Reshaping a nanobody against an MIT domain-containing protein

A lysine stood out in the middle of a mostly helical site on the target, an MIT domain-containing protein from a Patescibacteria bacterium. Lysine offers a partner both a charged tip for salt bridges and a hydrocarbon stem for packing, and the starting nanobody used both. Everything said here about structures and binding comes from computational prediction, not from measurement.

The target sequence was: MEIETGKFKKARQLDTILEKADQEKDPKRAIDYYLEAFSFITRNNFELERKDEIKNKIKALQARIELGIPSDKS

The starting nanobody was: DVQLQESGGGSVQAGGSLTLSCTASGLTSPDIRMGWYRQAPGKERELIATIFDDGTAAYKDSVQGRFIITRDNTGDNTKSTVTLQMNRLKPEDTAVYYCNTRNYLTREETWGQGTRVTVSS

In silico complex, binder last:
């Protein structure tokens, strides 16, 4: 029970970080949240399968920032 | 330490082509975006072409359709070579071109020394 409760709390914490990342309008801040989520997964050694998804989010946002593409236009 | 070796710059007439090459060695992570920046006299350095470890590429509007970035990684991910094919060159493409690596997870960067491209009208 205690181990299952701990995993449930960690899963909730990860979901909170990802919700912030997904809702963030500033691509630089969104990357910061996705990096926080990536670190959380690594540090807690759970839901490792989600790392690739988060990397893809970071890559897309990085390209937008570096090429000067506005996040909210069109 | 990551080391960058750039080559391929020079002078051409407008309408000509050049190929730039950059080899990054000493890579310790597969999570590397490589890119070409340029800096024209009196201007800020700007990213013009980028390519991620999975081969996904993107370009600044000013070079889209004229420049092609490609990338080849060694199987152990310790080396990566990017090539920038520059076609239909214009005088406004005159700049120093810099190769760059960025670890998109740690934000660690390495810069090349730059190679000059001059396009005469």
């Amino acid at each position: 029970m205690e181990i299952e409760t701990g995993k449930f709390k960690k899963a909730r914490q990860l979901d909170t970080i990802l919700e912030k990342a997904d809702q963030e309008k500033d691509p630089k801040r969104a990357i910061d949240y996705y990096l926080e989520a990536f670190s959380f997964i690594t540090r807690n050694n759970f839901e490792l399968e989600r790392k690739d998804e988060i990397k893809n989010k970071i890559k897309a946002l990085q390209a937008r920032i570096e090429l000067g593409i506005p996040s909210d236009k069109s | 330490d990551v080391q960058l070796q750039e080559s391929g710059g020079g002078s051409v007439q407008a309408g000509g082509s050049l190929t730039l090459s950059c080899t990054a060695s000493g890579l310790t992570s597969p999570d590397i975006r490589m890119g070409w920046y340029r800096q024209a006299p009196g201007k800020e350095r700007e990213l013009i072409a980028t390519i991620f470890d999975d081969g996904t590429a993107a370009y600044k509007d000013s070079v889209q359709g004229r420049f092609i970035i490609t990338r080849d990684n060694t199987g152990d991910n310790t080396k990566s070579t990017v090539t920038l094919q520059m076609n239909r060159l214009k005088p406004e493409d005159t700049a120093v071109y810099y190769c760059n690596t960025r670890n998109y997870l740690t934000r660690e960067e390495t810069w090349g020394q730059g190679t000059r491209v001059t396009v005469s009208s």

Residues are numbered sequentially along each chain, not by an antibody scheme. The central lysine was the target's Lys59, met by the binder's Phe52, Asp53 and Asp54 in CDR2 and Tyr104 in CDR3. To one side lay the target's Lys55 and a hydrophobic patch around Leu35, Phe38 and Ile58, and to the other its Gln62, Ala63, Glu66 and Leu67. Each round was compared with the parent sequence, meaning the best design up to that point.

Round 1 put glutamate in place of Asp31 in CDR1 and isoleucine in place of Phe52. The aspartate had formed a salt bridge with the target's Lys55, while the ring had rested on its Lys59, Gln62 and Ala63. The variant was predicted to bind far worse and could not be placed reliably on the target. Charge and hydrophobicity were both conserved, which suggested that side-chain length or shape mattered at one or both positions.

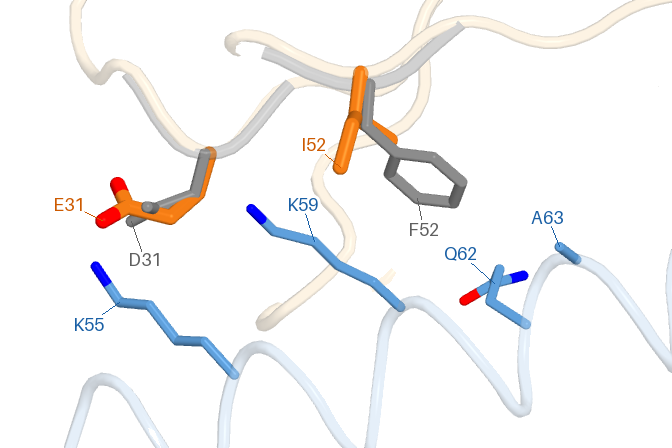
Glu31 and Ile52 overlaid on the parent pose near target Lys55, Lys59, Gln62 and Ala63, with old side chains gray, new ones orange and target residues blue. Only one of the repeated predictions is pictured each time, with dashes for its possible hydrogen bonds; a bond that most other predictions lack is treated as absent in the text.

Round 2 tried leucine in place of Gly55 and arginine in place of Ala58, both in CDR2. The glycine had made no consistent contact, and the alanine had only grazed the target's Leu67. Predicted binding was essentially unchanged, so the parent sequence stayed. Leu55 found no steady partner, and Arg58 reached the target's Ala63, a gain perhaps offset by Phe52 losing touch with the target's Gln62.

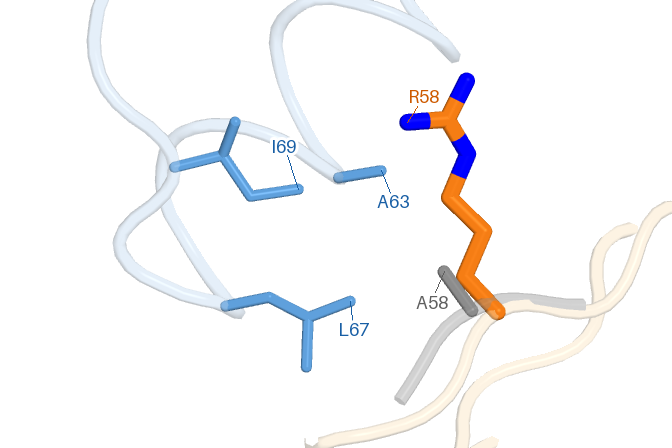
Arginine in place of Ala58, with target Ala63, Leu67 and Ile69.

Round 3 introduced leucine in place of both Phe52 and Tyr104. Each ring had leaned on the target's Lys59, the tyrosine also touching its Lys55. The modelled interaction became much weaker, and no dependable arrangement of the complex emerged. Flat rings can cover a lysine stem more broadly than leucine can, which may account for the loss.

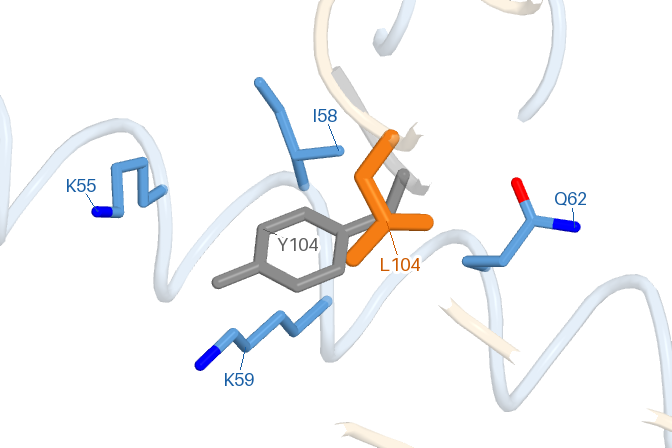
Leucine in place of Tyr104, with target Lys55, Ile58, Lys59 and Gln62.

Round 4 changed the same rings beside the target's Lys59, with isoleucine in place of Phe52 and leucine in place of Tyr104. This pair was computed to be highly unfavorable, again leaving the binder's position uncertain. Different branching at position 52 apparently did not make up for the missing rings.

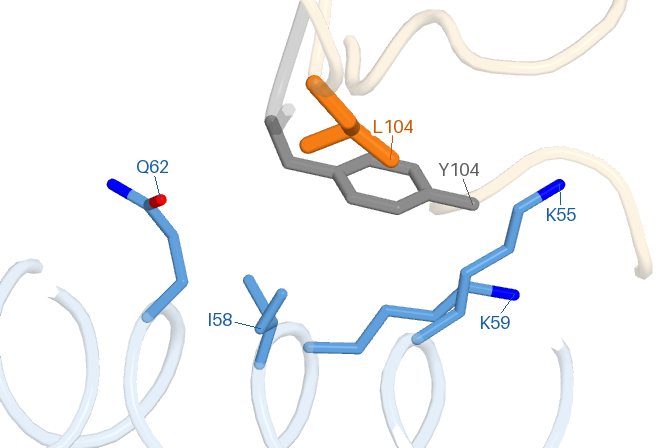
Leu104 overlaid on the parent pose beside target Lys55, Ile58, Lys59 and Gln62.

Round 5 combined arginine in place of Ala58 with phenylalanine in place of the binder's Tyr59. Both CDR2 residues had brushed the target's Leu67. The design was predicted to bind better and became the parent sequence. Arg58 now lay against that leucine, as did the binder's Thr50, while Phe59 stayed at its edge. The binder's Arg33 added packing on the target's Glu66, although Arg102 lost its salt bridge there and Tyr104 left the target's Lys55. Fuller coverage of Leu67 was a plausible reason, but Arg58 had also been present in the neutral round 2 and could not be credited alone.

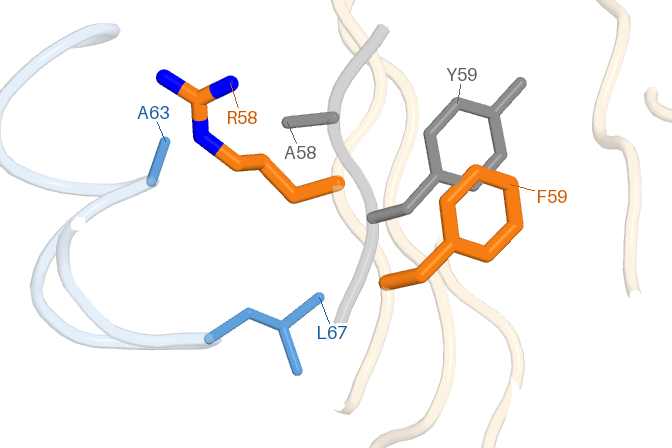
Arginine in place of Ala58 and phenylalanine in place of Tyr59, with target Ala63 and Leu67.

Round 6 brought proline in place of Ala57 in CDR2 and, in CDR3, phenylalanine in place of Arg102 and isoleucine in place of Leu105. The alanine had lacked a regular partner, the arginine had skimmed the target's Gln62 and Glu66, and the leucine had touched its Leu35, Phe38 and Lys55. Together the substitutions were predicted to improve binding, and all were carried forward. Phe102 settled on Gln62, Ile105 kept Phe38 and Lys55, and Arg58 gained the target's Ala63. Exchanging a loosely engaged charge for a packed ring may have helped, and Pro57, though without steady contact, may have stiffened its loop.

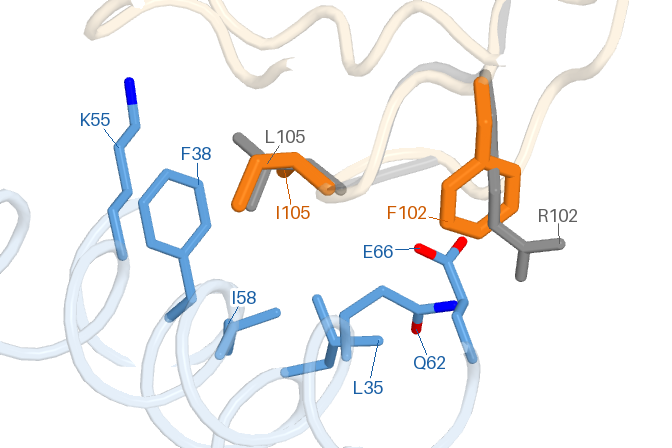
Isoleucine in place of Leu105 and phenylalanine in place of Arg102, with target Leu35, Phe38, Lys55, Ile58, Gln62 and Glu66.

In round 7 the binder received histidine in place of Asp53, tryptophan in place of Phe59 and leucine in place of Tyr104. The aspartate had paired with the target's Lys59 and the tyrosine had packed against it, while the phenylalanine had hardly reached the target's Leu67. The result was expected to be a much weaker binder. No trustworthy complex was obtained, but removing both a charge partner and a ring from the central lysine was a likely cause.

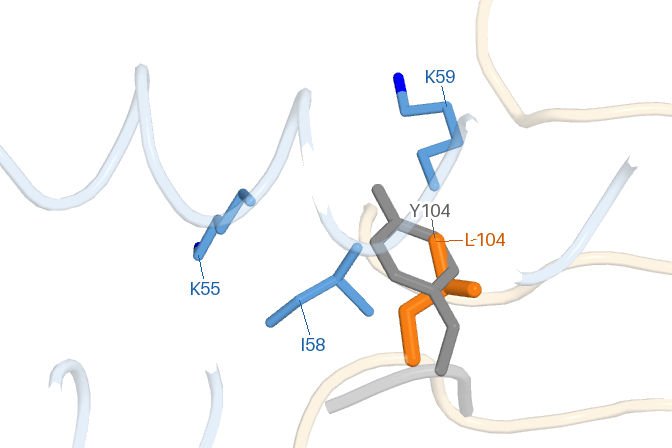
Leu104 overlaid on the parent pose, with target Lys55, Ile58 and Lys59.

Round 8 used leucine in place of Arg33 in CDR1, isoleucine in place of Pro57 and leucine in place of Ile105. The arginine had packed and formed a salt bridge with the target's Glu66, Ile105 had met its Phe38 and Lys55, and the proline had no lasting contact. The set was predicted to impair binding severely, leaving the docking unresolved. Since Leu105 had been accommodated in earlier designs, suspicion fell more on the lost salt bridge or the altered loop.

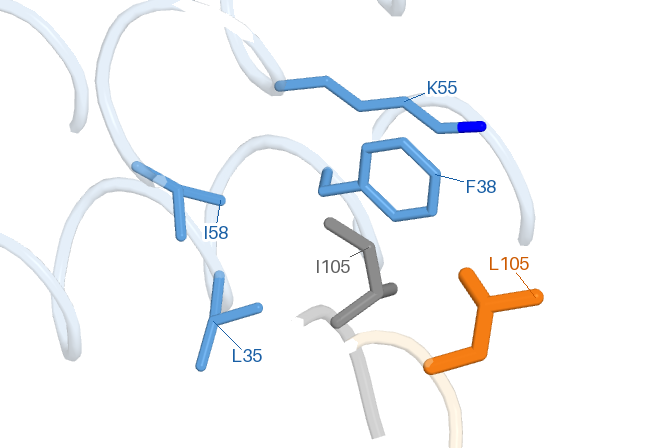
Leu105 overlaid on the parent pose near target Leu35, Phe38, Lys55 and Ile58.

Round 9 put leucine in place of Arg58, which had covered the target's Ala63 and Leu67, and methionine in place of Tyr104, which had rested on its Lys59. The modelled interaction weakened greatly, and the binder shifted. Leu58 retained only Leu67, and Met104 turned to the target's Leu35 and Phe38. New polar contacts appeared, but both Phe52 and Phe102 came off the target's Gln62. Reaching the hydrophobic patch seemed a poor trade for packing at the center.

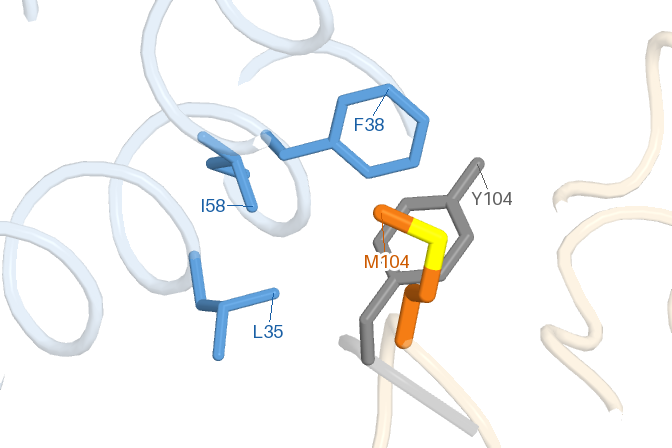
Methionine in place of Tyr104, with the parent overlaid on the new pose near target Leu35, Phe38 and Ile58.

Round 10 tested glycine in place of Asp54, a salt-bridge partner of the target's Lys59, and threonine in place of Ile105, a neighbor of its Phe38 and Lys55. The variant was predicted to bind far worse and had no well-defined placement. Glycine removed a complementary charge, and threonine brought a hydroxyl to a nonpolar contact, so either could have been responsible.

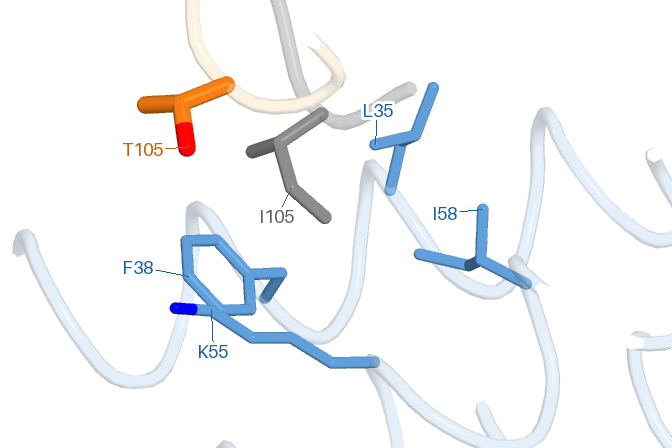
Thr105 overlaid on the parent pose, with target Leu35, Phe38, Lys55 and Ile58.

Round 11 paired leucine in place of Gly55 with serine in place of Thr56. Neither CDR2 residue had touched the target consistently. The combination was computed to be favorable and became the parent sequence. Leu55 now packed on the target's Lys59, while Ser56 remained unengaged. In CDR3, Ile105 gained the target's Ile58, and Arg107 exchanged a salt bridge with the target's Asp32 for a hydrogen bond to its Gln62. Extra cover for the lysine stem probably contributed. Because Leu55 had found no partner in round 2, its contact seemed to depend on Ser56 or on the substitutions adopted in between.

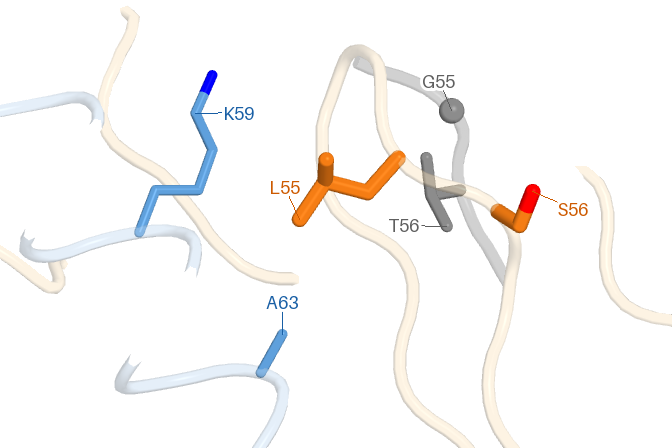
Leu55 and Ser56, with the parent overlaid on the new pose near target Lys59 and Ala63.

Round 12 introduced glycine in place of Phe52 and tyrosine in place of Arg107. The ring had spanned the target's Lys59, Gln62 and Ala63, and the arginine had contacted its Leu35 and Gln62. This design was expected to be a far weaker binder. It docked differently, with Gly52 disengaged and Tyr107 on the target's Phe38, Lys55 and Ile58. The original arrangement may have lost an anchor just as the new ring favored another.

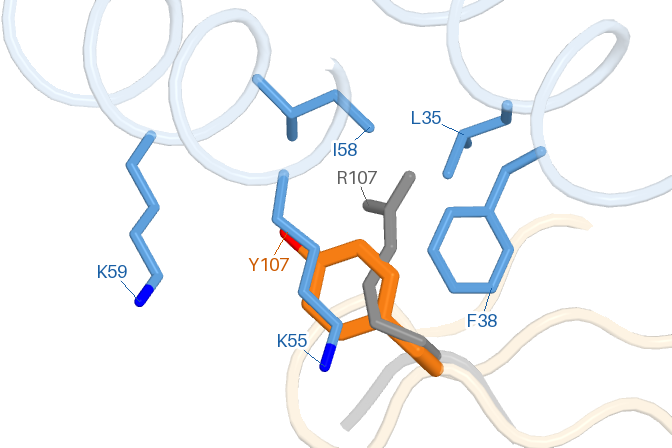
Tyrosine in place of Arg107, with the parent overlaid on the new pose near target Leu35, Phe38, Lys55, Ile58 and Lys59.

Round 13 altered partners of the target's Lys59, with asparagine in place of the salt-bridging Asp54 and phenylalanine in place of the packing Tyr104. These substitutions were computed to be strongly unfavorable, and no reliable complex resulted. Shapes were largely preserved, which pointed to the aspartate's charge, the tyrosine's hydroxyl, or both.

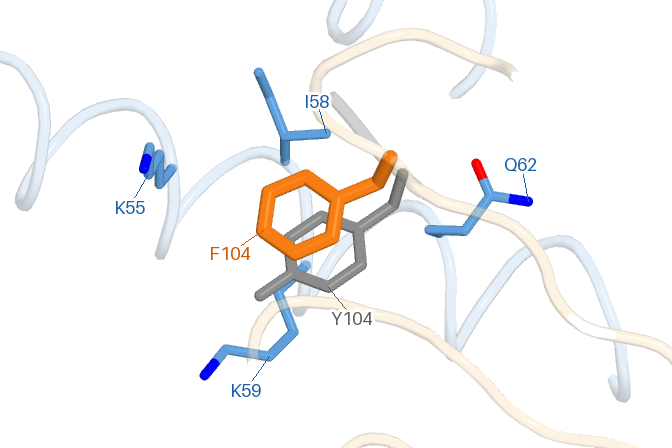
Phe104 overlaid on the parent pose beside target Lys55, Ile58, Lys59 and Gln62.

Round 14 had asparagine in place of Arg33, the charge partner of the target's Glu66, and leucine in place of Phe59, at the fringe of its Leu67. The modelled interaction became much weaker. Asn33 still hydrogen-bonded to the glutamate, and Leu59 made no steady contact. Tyr104 gained the target's Ile58, but Phe52 slipped off its Gln62 and Ala63, and Asp31 lost packing on its Lys55. As in round 8, a shorter, neutral residue at position 33 may have held the helix less well.

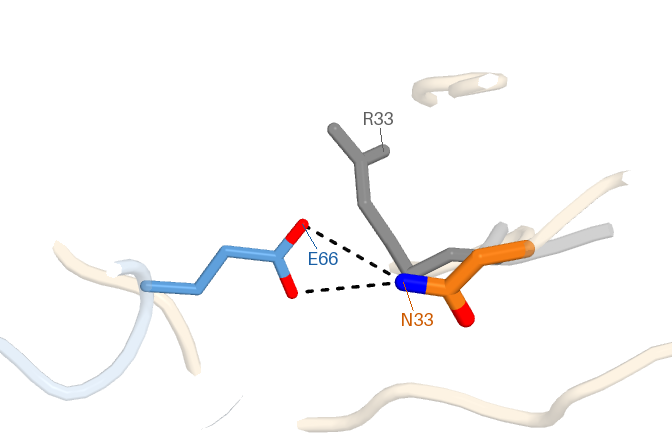
Asparagine in place of Arg33, with target Glu66.

Round 15 put lysine in place of Asp31 and leucine in place of both Phe52 and Tyr104. The aspartate had paired with the target's Lys55, and the rings had flanked its Lys59. The changes were predicted to impair binding greatly. The nanobody adopted another orientation, in which none of the new residues held on to the target. Repulsion between lysines may have compounded the loss of the rings.

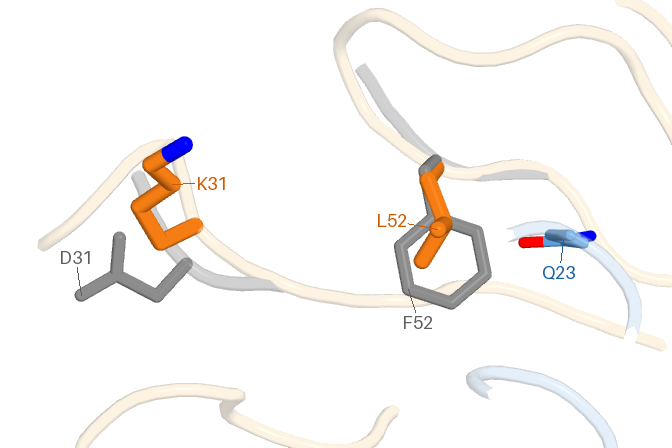
Leu52 and Lys31, with the parent overlaid on the new pose and target Gln23 drawn.

Round 16 tried leucine in place of Phe52, isoleucine in place of Tyr104 and lysine in place of Arg107. The rings had packed around the target's Lys59, and the arginine had reached its Leu35 and Gln62. The variant was predicted to bind much worse, with a position too uncertain for contacts to be read. Loss of the rings again offered an explanation, though the arginine could also have mattered.

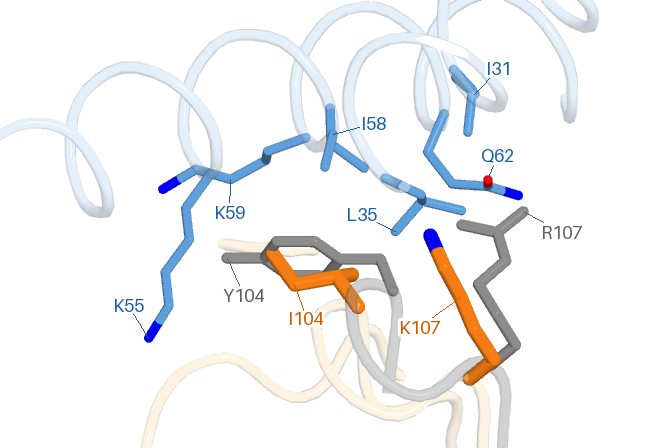
Ile104 and Lys107 overlaid on the parent pose, with target Ile31, Leu35, Lys55, Ile58, Lys59 and Gln62.

The best design was therefore that of round 11, which had a confidently modelled interface and was expected to be a far stronger binder than the starting nanobody. Its new residues were Leu55, Ser56, Pro57, Arg58, Phe59, Phe102 and Ile105.

Its sequence was: DVQLQESGGGSVQAGGSLTLSCTASGLTSPDIRMGWYRQAPGKERELIATIFDDLSPRFKDSVQGRFIITRDNTGDNTKSTVTLQMNRLKPEDTAVYYCNTFNYITREETWGQGTRVTVSS

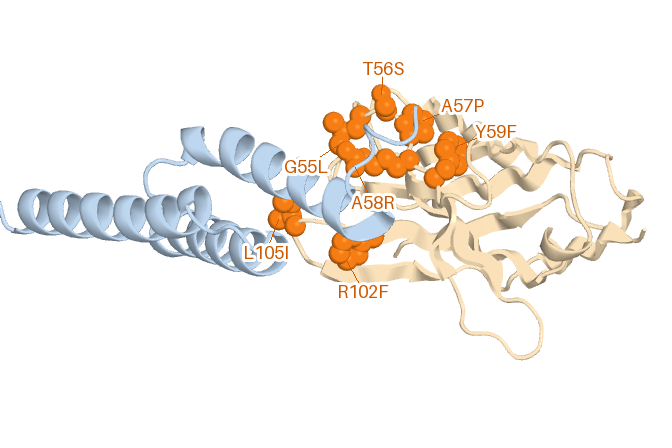
The whole final complex, with the target pale blue, the binder pale orange and side chains that differ from the start as orange spheres.

The predictions favored a binder that surrounded the target's Lys59, with Asp54 at its charge and Phe52, Leu55 and Tyr104 packed against it. On either side they favored complementary charges, Asp31 facing the target's Lys55 and Arg33 facing its Glu66. The preferred CDR3 offered a ring at position 102 for the target's Gln62, a branched hydrophobic residue at 105 for its Phe38, Lys55 and Ile58, and arginine at 107 for its Leu35 and Gln62. At the other end, the binder's Leu47, Thr50 and Arg58 covered the target's Leu67, with the long arginine also reaching its Pro70 and hydrogen-bonding to the backbone of its Gly68.

The predictions disfavored designs that replaced the rings at binder positions 52 and 104 with nonaromatic residues, neutralized or reversed the salt-bridging charges, or made position 105 polar. Because substitutions always came in groups, these preferences remained inferences about individual residues. Every predicted gain kept the aromatic and charged core intact and added packing around it.